Target, a bacterial acylphosphatase: MKLAEILVTGKVQGVWFRDFVKKNADVLNINGWVKNNNNGTVSITVEGKEKEIDRLIDKIKIGSLLSKVENVEVNWQPCFNKYNSFKIIR

Starting antibody Fv, with each chain numbered sequentially: VH: QVQLVQSGAEVKKPGASVKLSCKASGFTINEYGISWVRQAPGQGLEWMGEIIPVIDFLNYAQKFQGRVTITADTSTSTAYMELSSLRSEDTAVYYCARSDDDDDDDDDTDDGRLMDSWGQGTLVTVSS VL: DIQMTQSPSSLSASVGDKVTITCHASQGVDDYLAWYQQKPGKAPKPLIYAASNLYSGVPSRFSGGGSGADYTLTISSLQPEDFATYYCQQTDDAPYTFGQGTKVEIK

Predicted complex (target, then binder):
């Protein structure tokens, strides 16, 4: 079990991107959250099996159809099992 | 002009299923959310679920999980809602409505999800 | 699920009165709250989004307020066309639940 802090840059707000991330996290049984930042980026924090988080990151790099993902920064951290679901934070 | 036109009234017996249609014009349903909301006679609005076709995302209220199926056919600009195992308490007017992404204008503020255009409603009566 | 409770369930008022309707959420919803107006036999129409923003074409006598879990819809001077049922809806976390409605009637 690992935790990943993820920052996504590009055309990623107003394009259903947070819902896209939640859909994929739920399918992969990954807990955490996704949030739009004021500077136009998207922040994501996830806890799960490292292999499943890697799969989510691959989906994030592709992005939703209306999005254009330009950069994905990932910071790996120890997991403390803080989350029991995946939530969109507004 | 944005418009949602729903299929006509239905009369069903308990245990049957109903499939309602919602035809969109004036916008591309693929880029929006389509939600379904019902209203029993003399009662309030009840959110049933949504589809966001462009991301193939379905979200159902737990009360309807296992009985409701929401689909969209983007080639005909039509959304559908099917409700199975009908009971008398499913008698209601069923609405479809368009929703935007929470954050789909040009400013930095998150506007929240809004059901900004509604169909005319479809009465489904479930009686023995 | 977030439970939404409106108060009052109904009220009687005269043209020109100030009307205030409250909406209580079972948890904070961070201003992701919408208000709708519905007249008999018609679909709802949007009034307010994001707690306080007027939807396009809505008269300025309508205003939204509140924060956290407690929100209000205010009609500053009731007009004949404002006799309707009003619903709040939280738009923070699915399912996007509605309040039970507030019917505004002629006194």
């Amino acid at each position: 079990m690992k935790l990943a802090e993820i920052l996504v840059t590009g055309k990623v707000q107003g394009v259903w991107f947070r819902d896209f991330v939640k859909k994929n996290a739920d399918v992969l049984n990954i807990n955490g959250w996704v949030k739009n930042n004021n500077n136009g980026t998207v922040s994501i924090t996830v806890e799960g099996k490292e292999k499943e988080i890697d799969r989510l990151i691959d989906k994030i790099k592709i992005g939703s159809l209306l999005s254009k993902v330009e950069n994905v920064e990932v910071n790996w951290q120890p997991c403390f099992n803080k989350y029991n679901s995946f939530k969109i934070i507004r | 002009q944005v418009q949602l036109v729903q299929s006509g009234a239905e009369v069903k017996k308990p245990g049957a299923s109903v499939k309602l249609s919602c035809k969109a014009s004036g916008f591309t349903i693929n880029e929006y959310g389509i939600s379904w909301v019902r209203q029993a006679p003399g009662q309030g609005l009840e959110w049933m679920g949504e589809i966001i076709p462009v991301i193939d995302f379905l979200n159902y209220a737990q009360k309807f999980q296992g009985r409701v199926t929401i689909t969209a056919d983007t080639s005909t600009s039509t959304a559908y809602m099917e409700l199975s195992s009908l009971r008398s308490e499913d008698t209601a007017v069923y609405y479809c409505a368009r929703s935007d992404d929470d954050d789909d204008d040009d400013d930095d503020t998150d506007d929240g999800r809004l059901m900004d255009s509604w169909g005319q409603g479809t009465l489904v009566t479930v009686s023995s | 699920d977030i439970q939404m409770t409106q108060s009052p369930s109904s009220l009687s008022a005269s043209v020109g009165d100030k009307v205030t309707i409250t909406c209580h959420a079972s948890q904070g919803v961070d201003d992701y709250l919408a208000w709708y107006q519905q007249k008999p036999g018609k679909a709802p129409k949007p009034l307010i989004y994001a707690a306080s923003n007027l939807y396009s074409g809505v008269p300025s006598r309508f205003s939204g307020g509140g924060s956290g879990a407690d929100y209000t819809l205010t009609i500053s001077s009731l007009q004949p066309e404002d006799f309707a049922t009003y619903y709040c809806q939280q738009t923070d976390d699915a399912p996007y639940t509605f309040g039970q409605g507030t019917k505004v009637e002629i006194k």

All structures and binding effects here are computed predictions, not measurements.

The first variant changes heavy Phe57 to Leu in CDR-H2, where the ring rests against target Lys23. This change is predicted to strengthen binding, and the variant becomes the parent, the design that further changes build on. Leucine keeps the contact and also reaches target Asp19. The position may simply be less suited to a bulky aromatic ring.

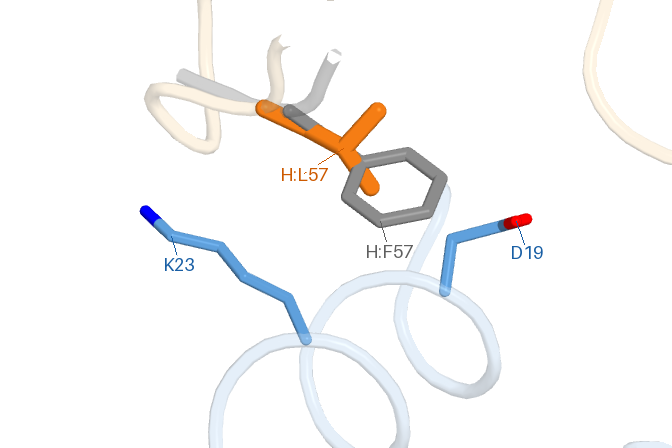
Heavy Phe57 to Leu beside target Asp19 and Lys23, with the old side chain gray, the new one orange and target residues blue. Here and below, any dashes link polar atoms that lie close in one sampled model; some don't hold up in repeat predictions, and the text doesn't count them.

Heavy Asn30 to Asp comes with heavy Leu57 to Ile. The asparagine grazes target Leu65, and the leucine touches target Asp19 and Lys23. In the modelled complex, the variant binds less favorably than the parent, which stays. Heavy Ile57 keeps both partners, while heavy Asp30 has no lasting contact. Either a charge near a hydrophobic residue or isoleucine's different branching could be responsible.

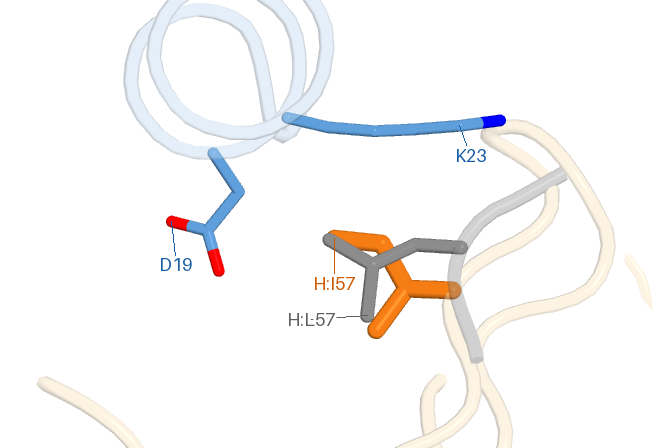
Heavy Leu57 to Ile, with target Asp19 and Lys23.

Light Tyr32 to Leu replaces a ring lying against target Arg90, and light Asp92 to Leu replaces an acid with no stable contact in the parent. In predicted binding, the advantage goes to the variant, and both changes are kept. Light Leu32 still lies against that arginine, and the backbone of light Leu92 hydrogen-bonds to it. Together they may seat it better.

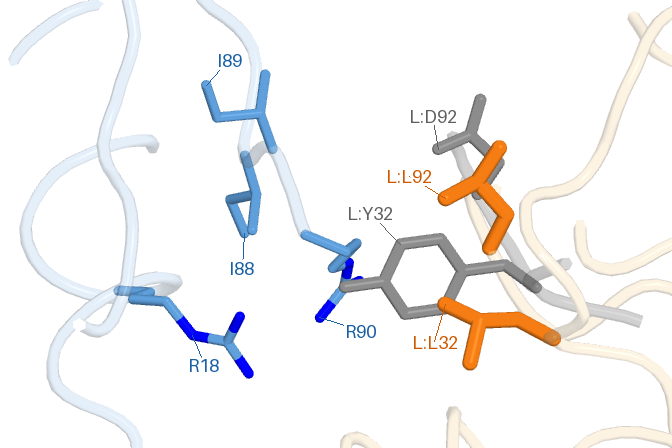
Light Tyr32 to Leu and Asp92 to Leu, with target Arg18, Ile88, Ile89 and Arg90.

Heavy Asp102 to Ser, in CDR-H3, is paired with light Leu32 to Asp. Both old residues meet target Arg90, the aspartate through a salt bridge. The pair is expected to weaken binding and is dropped. Light Asp32 forms its own bridge to that arginine, but heavy Ser102 holds nothing, and heavy Asp103 loses its hydrogen bond to target Asn36. An acid on the light chain apparently cannot stand in for the one in CDR-H3.

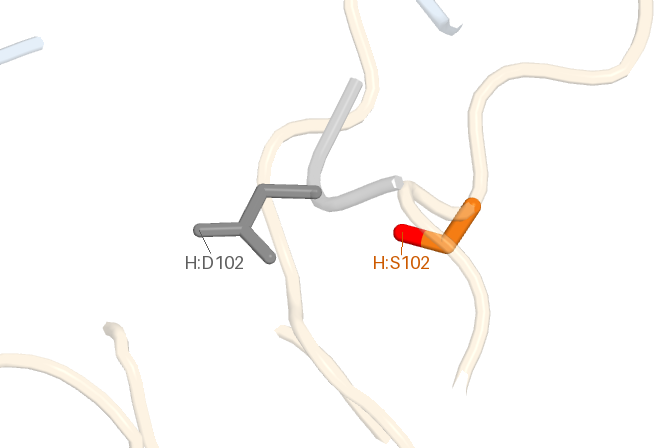
Heavy Asp102 to Ser, with the parent overlaid on the new pose and no target residue near enough to draw.

Heavy Val54 to Ile, Leu57 to Met and Asp101 to Asn are made together. The valine touches target Leu65 and Leu66, and the leucine target Asp19. The aspartate sits against target Gly14 and Trp16, hydrogen-bonding to the latter's backbone. Modelled with the target, this variant binds less favorably, so the parent stays. Heavy Ile54 keeps its partners, heavy Met57 meets target Lys23, and heavy Asn101 bonds to the target Gly14 backbone instead. This loop may prefer a carboxylate, though the other two changes could also account for the result.

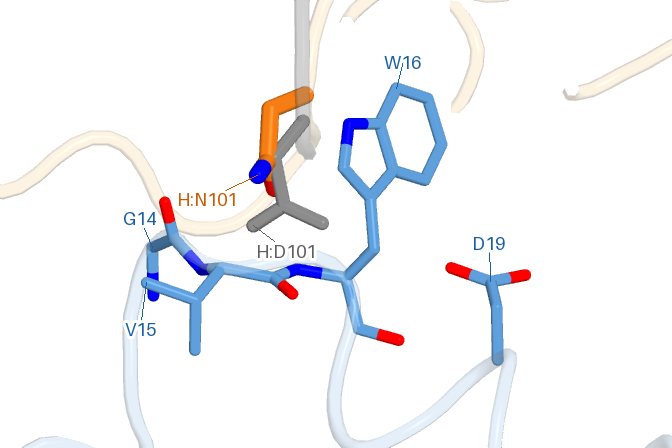
Heavy Asp101 to Asn, with target Gly14, Val15, Trp16 and Asp19.

Another variant combines heavy Gly33 to Ala, Asp104 to Lys and Asp110 to Glu. Heavy Gly33 just brushes target Trp16, heavy Asp104 has no regular partner, and heavy Asp110 forms salt bridges with target Arg18 and Arg90. Predicted binding favors the variant, which becomes the parent. Alanine's methyl group meets the tryptophan, lysine touches target Gly14 and bonds to its backbone, and glutamate keeps both bridges. The added contacts plausibly help, but no single change can be credited.

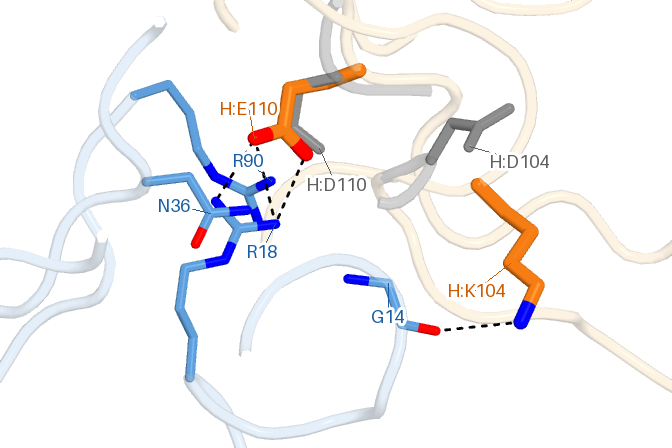
Heavy Asp110 to Glu and Asp104 to Lys, with target Gly14, Arg18, Asn36 and Arg90.

Heavy Asp56 to Glu lengthens a CDR-H2 residue whose backbone hydrogen-bonds to target Lys23. The change leaves predicted binding about as it is and is not kept. Glutamate makes the same bond, which probably depends little on side-chain length.

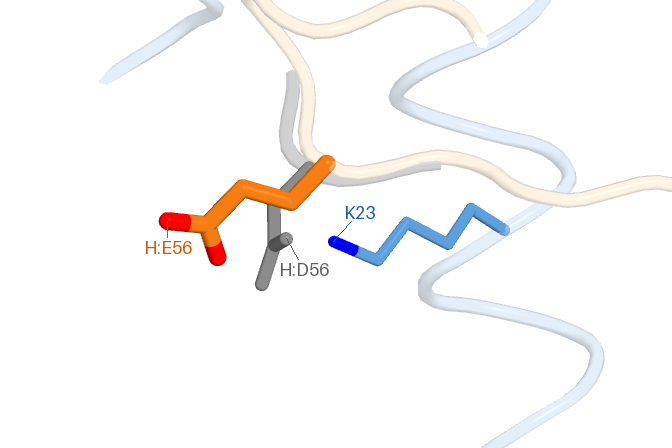
Heavy Asp56 to Glu, with target Lys23.

Heavy Asp103 to Val alters a CDR-H3 residue that hydrogen-bonds to target Asn36. In the computed complex, the variant binds less favorably than the parent and is set aside. Valine finds no consistent partner. Two salt bridges also go, heavy Asp102 with target Arg90 and heavy Glu110 with target Arg18, although neighboring residues gain other bonds. The cost may come from this wider rearrangement of the loop's contacts.

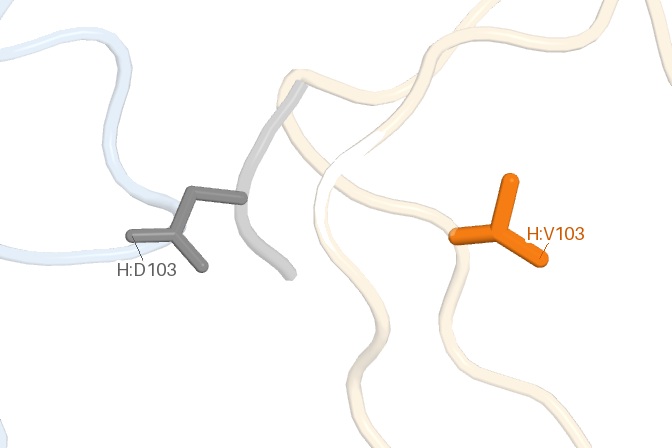
Heavy Asp103 to Val, with the parent overlaid on the new pose and no target residue in drawing range.

Heavy Asn30 to Ile, Val54 to Ala and Asp108 to Gly come next. The asparagine skims target Leu65, the valine touches target Trp16, Leu65 and Leu66, and the aspartate grazes target Asn38. Against the parent, the predicted binding advantage lies with the variant, so all three carry forward. Heavy Ile30 now rests on target Leu65, heavy Ala54 keeps only target Leu66, and heavy Gly108 stays marginal. Heavy Asp101 gains bonds to target Arg18 and the target Val15 backbone, while heavy Asp103 releases target Asn36. Better coverage of the two leucines or a resettled CDR-H3 could explain the gain.

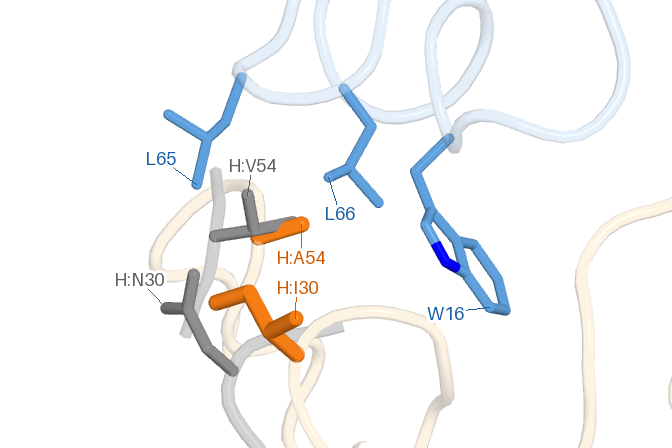
Heavy Val54 to Ala and Asn30 to Ile, with target Trp16, Leu65 and Leu66.

Heavy Thr109 to Lys adds a charge at a CDR-H3 position with no persistent target contact. Binding is predicted to stay about level, and the parent is retained. Lysine finds no partner either, which likely explains the indifference.

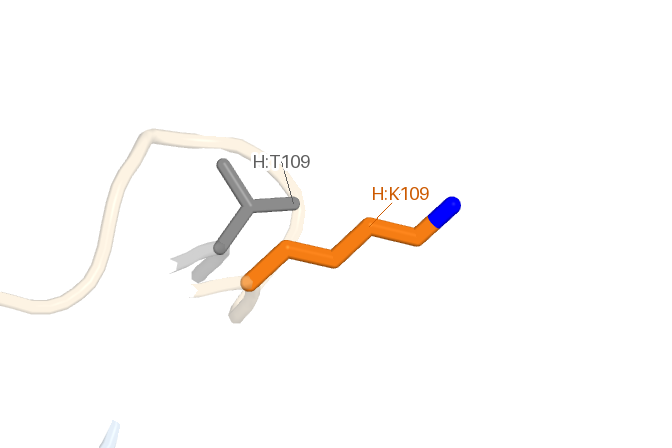
Heavy Thr109 to Lys, with no target residue close enough to show.

Heavy Asp100 to Tyr and Asp105 to Ser remove two CDR-H3 acids. The first lightly touches target Trp16, and the second skims target Gln13, Asn38 and Gly40. In the modelled complex, the variant binds less favorably, and the parent stands. Tyrosine still only brushes the tryptophan, and serine makes no lasting contact. Heavy Asp101 and Asp102 lose bonds to the target as heavy Asp103 gains some, so the effect may be indirect, through loop shape or charge.

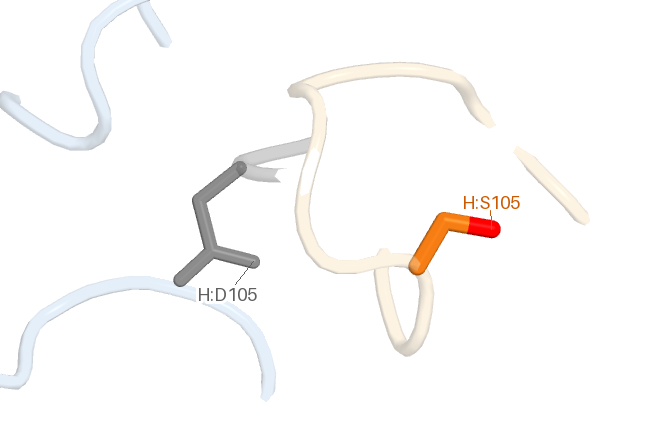
Heavy Asp105 to Ser, with the parent overlaid on the new pose and no target residue near enough to draw.

Heavy Ile29 to Leu changes a CDR-H1 residue that has no stable contact with the target. Predicted binding is roughly a tie, so the parent stays. Leucine likewise remains off the interface, and presumably fills a similar space.

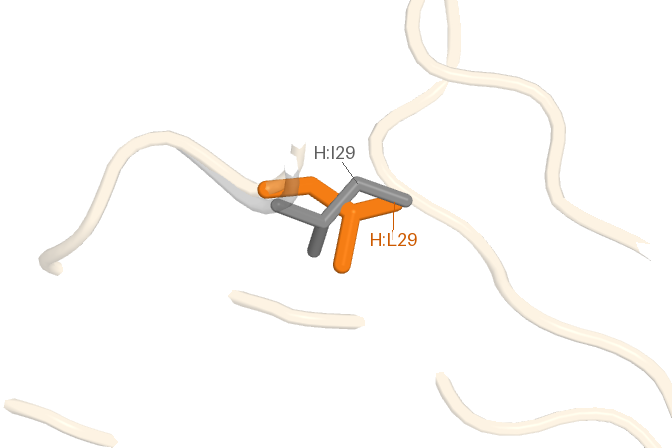
Heavy Ile29 to Leu, with no target residue in drawing range.

Heavy Glu31 to Phe replaces a CDR-H1 residue that lies against target Leu66 and hydrogen-bonds through its backbone to target Trp16. The change is predicted to weaken binding greatly and is discarded. The antibody shifts on the target, leaving heavy Phe31 against target Lys87, and CDR-H3 loses hydrogen bonds to target Gln13, Gly14 and Asn36. The original arrangement probably cannot accommodate a rigid ring in place of the flexible acid.

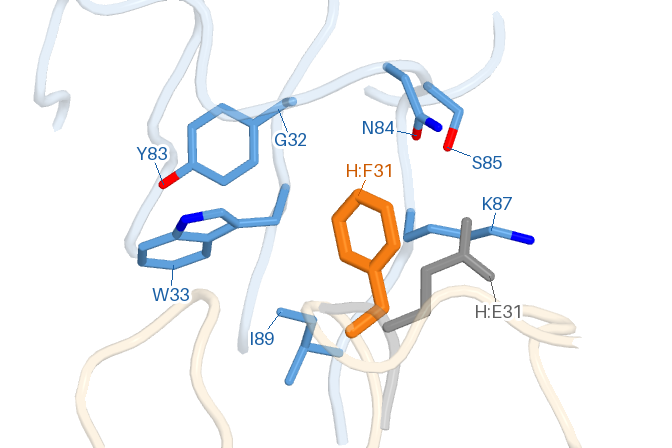
Heavy Glu31 to Phe, with the parent overlaid on the new pose and target residues including Trp33, Tyr83, Lys87 and Ile89.

Heavy Leu57 to Ala trims a side chain resting on target Lys23. Modelled with the target, the variant binds about as favorably as the parent, which is kept. Alanine hardly reaches the lysine. This suggests that the earlier gain here owes more to removing phenylalanine than to leucine's own contacts.

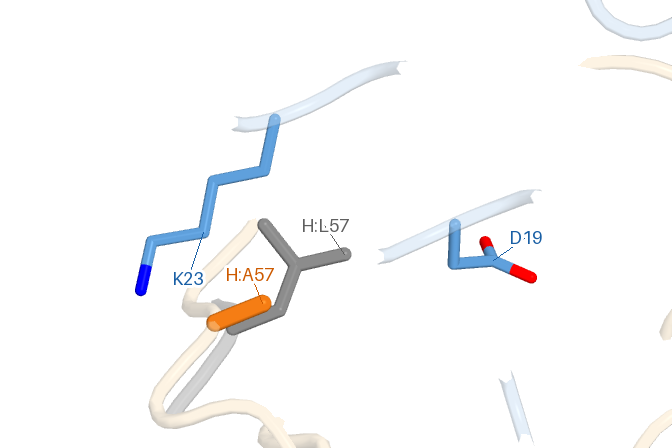
Heavy Leu57 to Ala, with target Asp19 and Lys23.

Heavy Asp56 to Glu returns alongside heavy Leu58 to Pro and Ser99 to Ala. The aspartate's backbone bonds to target Lys23, the leucine has no regular partner, and the serine grazes target Trp16. In predicted binding, the advantage stays with the parent. Heavy Glu56 moves to target Leu65, heavy Ala99 remains marginal, and the heavy Pro58 backbone takes over target Lys23 from heavy residues 55 and 56. Since the glutamate alone is neutral in an earlier parent, proline reshaping CDR-H2 is a plausible but unproven cause.

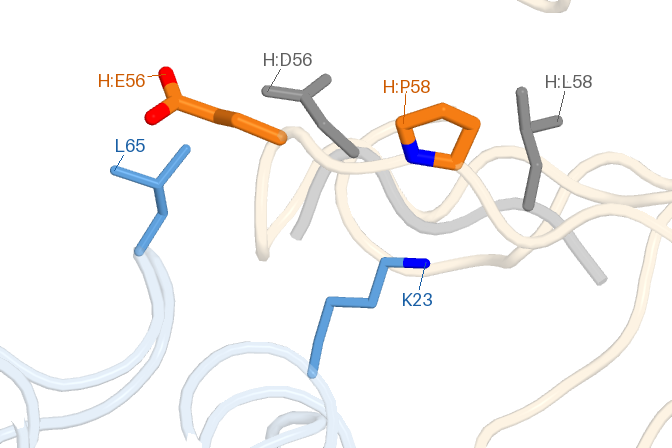
Heavy Asp56 to Glu and Leu58 to Pro, with target Lys23 and Leu65.

The best design is the standing parent, which is predicted to bind far better than the start. It carries heavy Asn30 to Ile, Gly33 to Ala, Val54 to Ala, Phe57 to Leu, Asp104 to Lys, Asp108 to Gly and Asp110 to Glu, plus light Tyr32 to Leu and Asp92 to Leu.

Its sequence: VH: QVQLVQSGAEVKKPGASVKLSCKASGFTIIEYAISWVRQAPGQGLEWMGEIIPAIDLLNYAQKFQGRVTITADTSTSTAYMELSSLRSEDTAVYYCARSDDDDKDDDGTEDGRLMDSWGQGTLVTVSS VL: DIQMTQSPSSLSASVGDKVTITCHASQGVDDLLAWYQQKPGKAPKPLIYAASNLYSGVPSRFSGGGSGADYTLTISSLQPEDFATYYCQQTLDAPYTFGQGTKVEIK

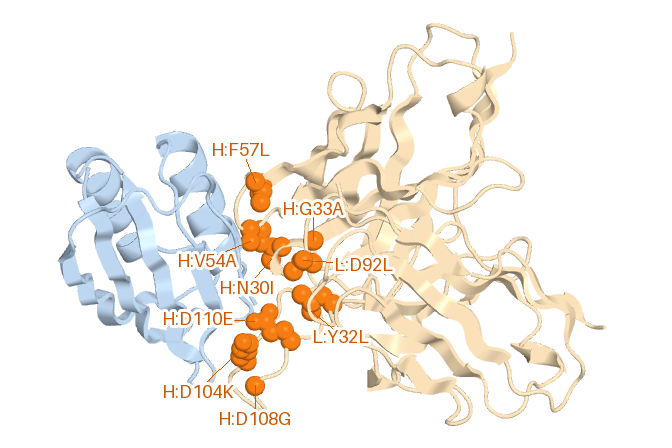
The whole final complex, with the target pale blue, the antibody pale orange and side chains that differ from the start as orange spheres.

The predictions favor small or medium aliphatic side chains on the target's hydrophobic patch. Heavy Ala33, Ile52 and Ile55 meet target Trp16, while heavy Ile30 and Ala54 cover target Leu65 and Leu66. Heavy Glu31 is best retained beside them. The CDR-H2 backbone holds target Lys23, with Asp or Glu acceptable at heavy 56 and Leu or Ala at heavy 57.

On the polar side, they favor an acidic CDR-H3. Heavy Asp101 engages the backbone of target Gly14 through Trp16, and heavy Asp101, Asp102 and Glu110 between them pair with target Arg18 and Arg90. Heavy Arg113 complements target Asp19, and light Leu32 gives target Arg90 a nonpolar surface to lie on.

Single changes argue against Phe at heavy 31 above all, and also against Phe at heavy 57 and Val at heavy 103. Removing the acids at heavy 100, 101, 102 or 105 also looks unfavorable, as does placing Asp at heavy 30 or light 32, or Pro at heavy 58, though each of these is seen only alongside other changes.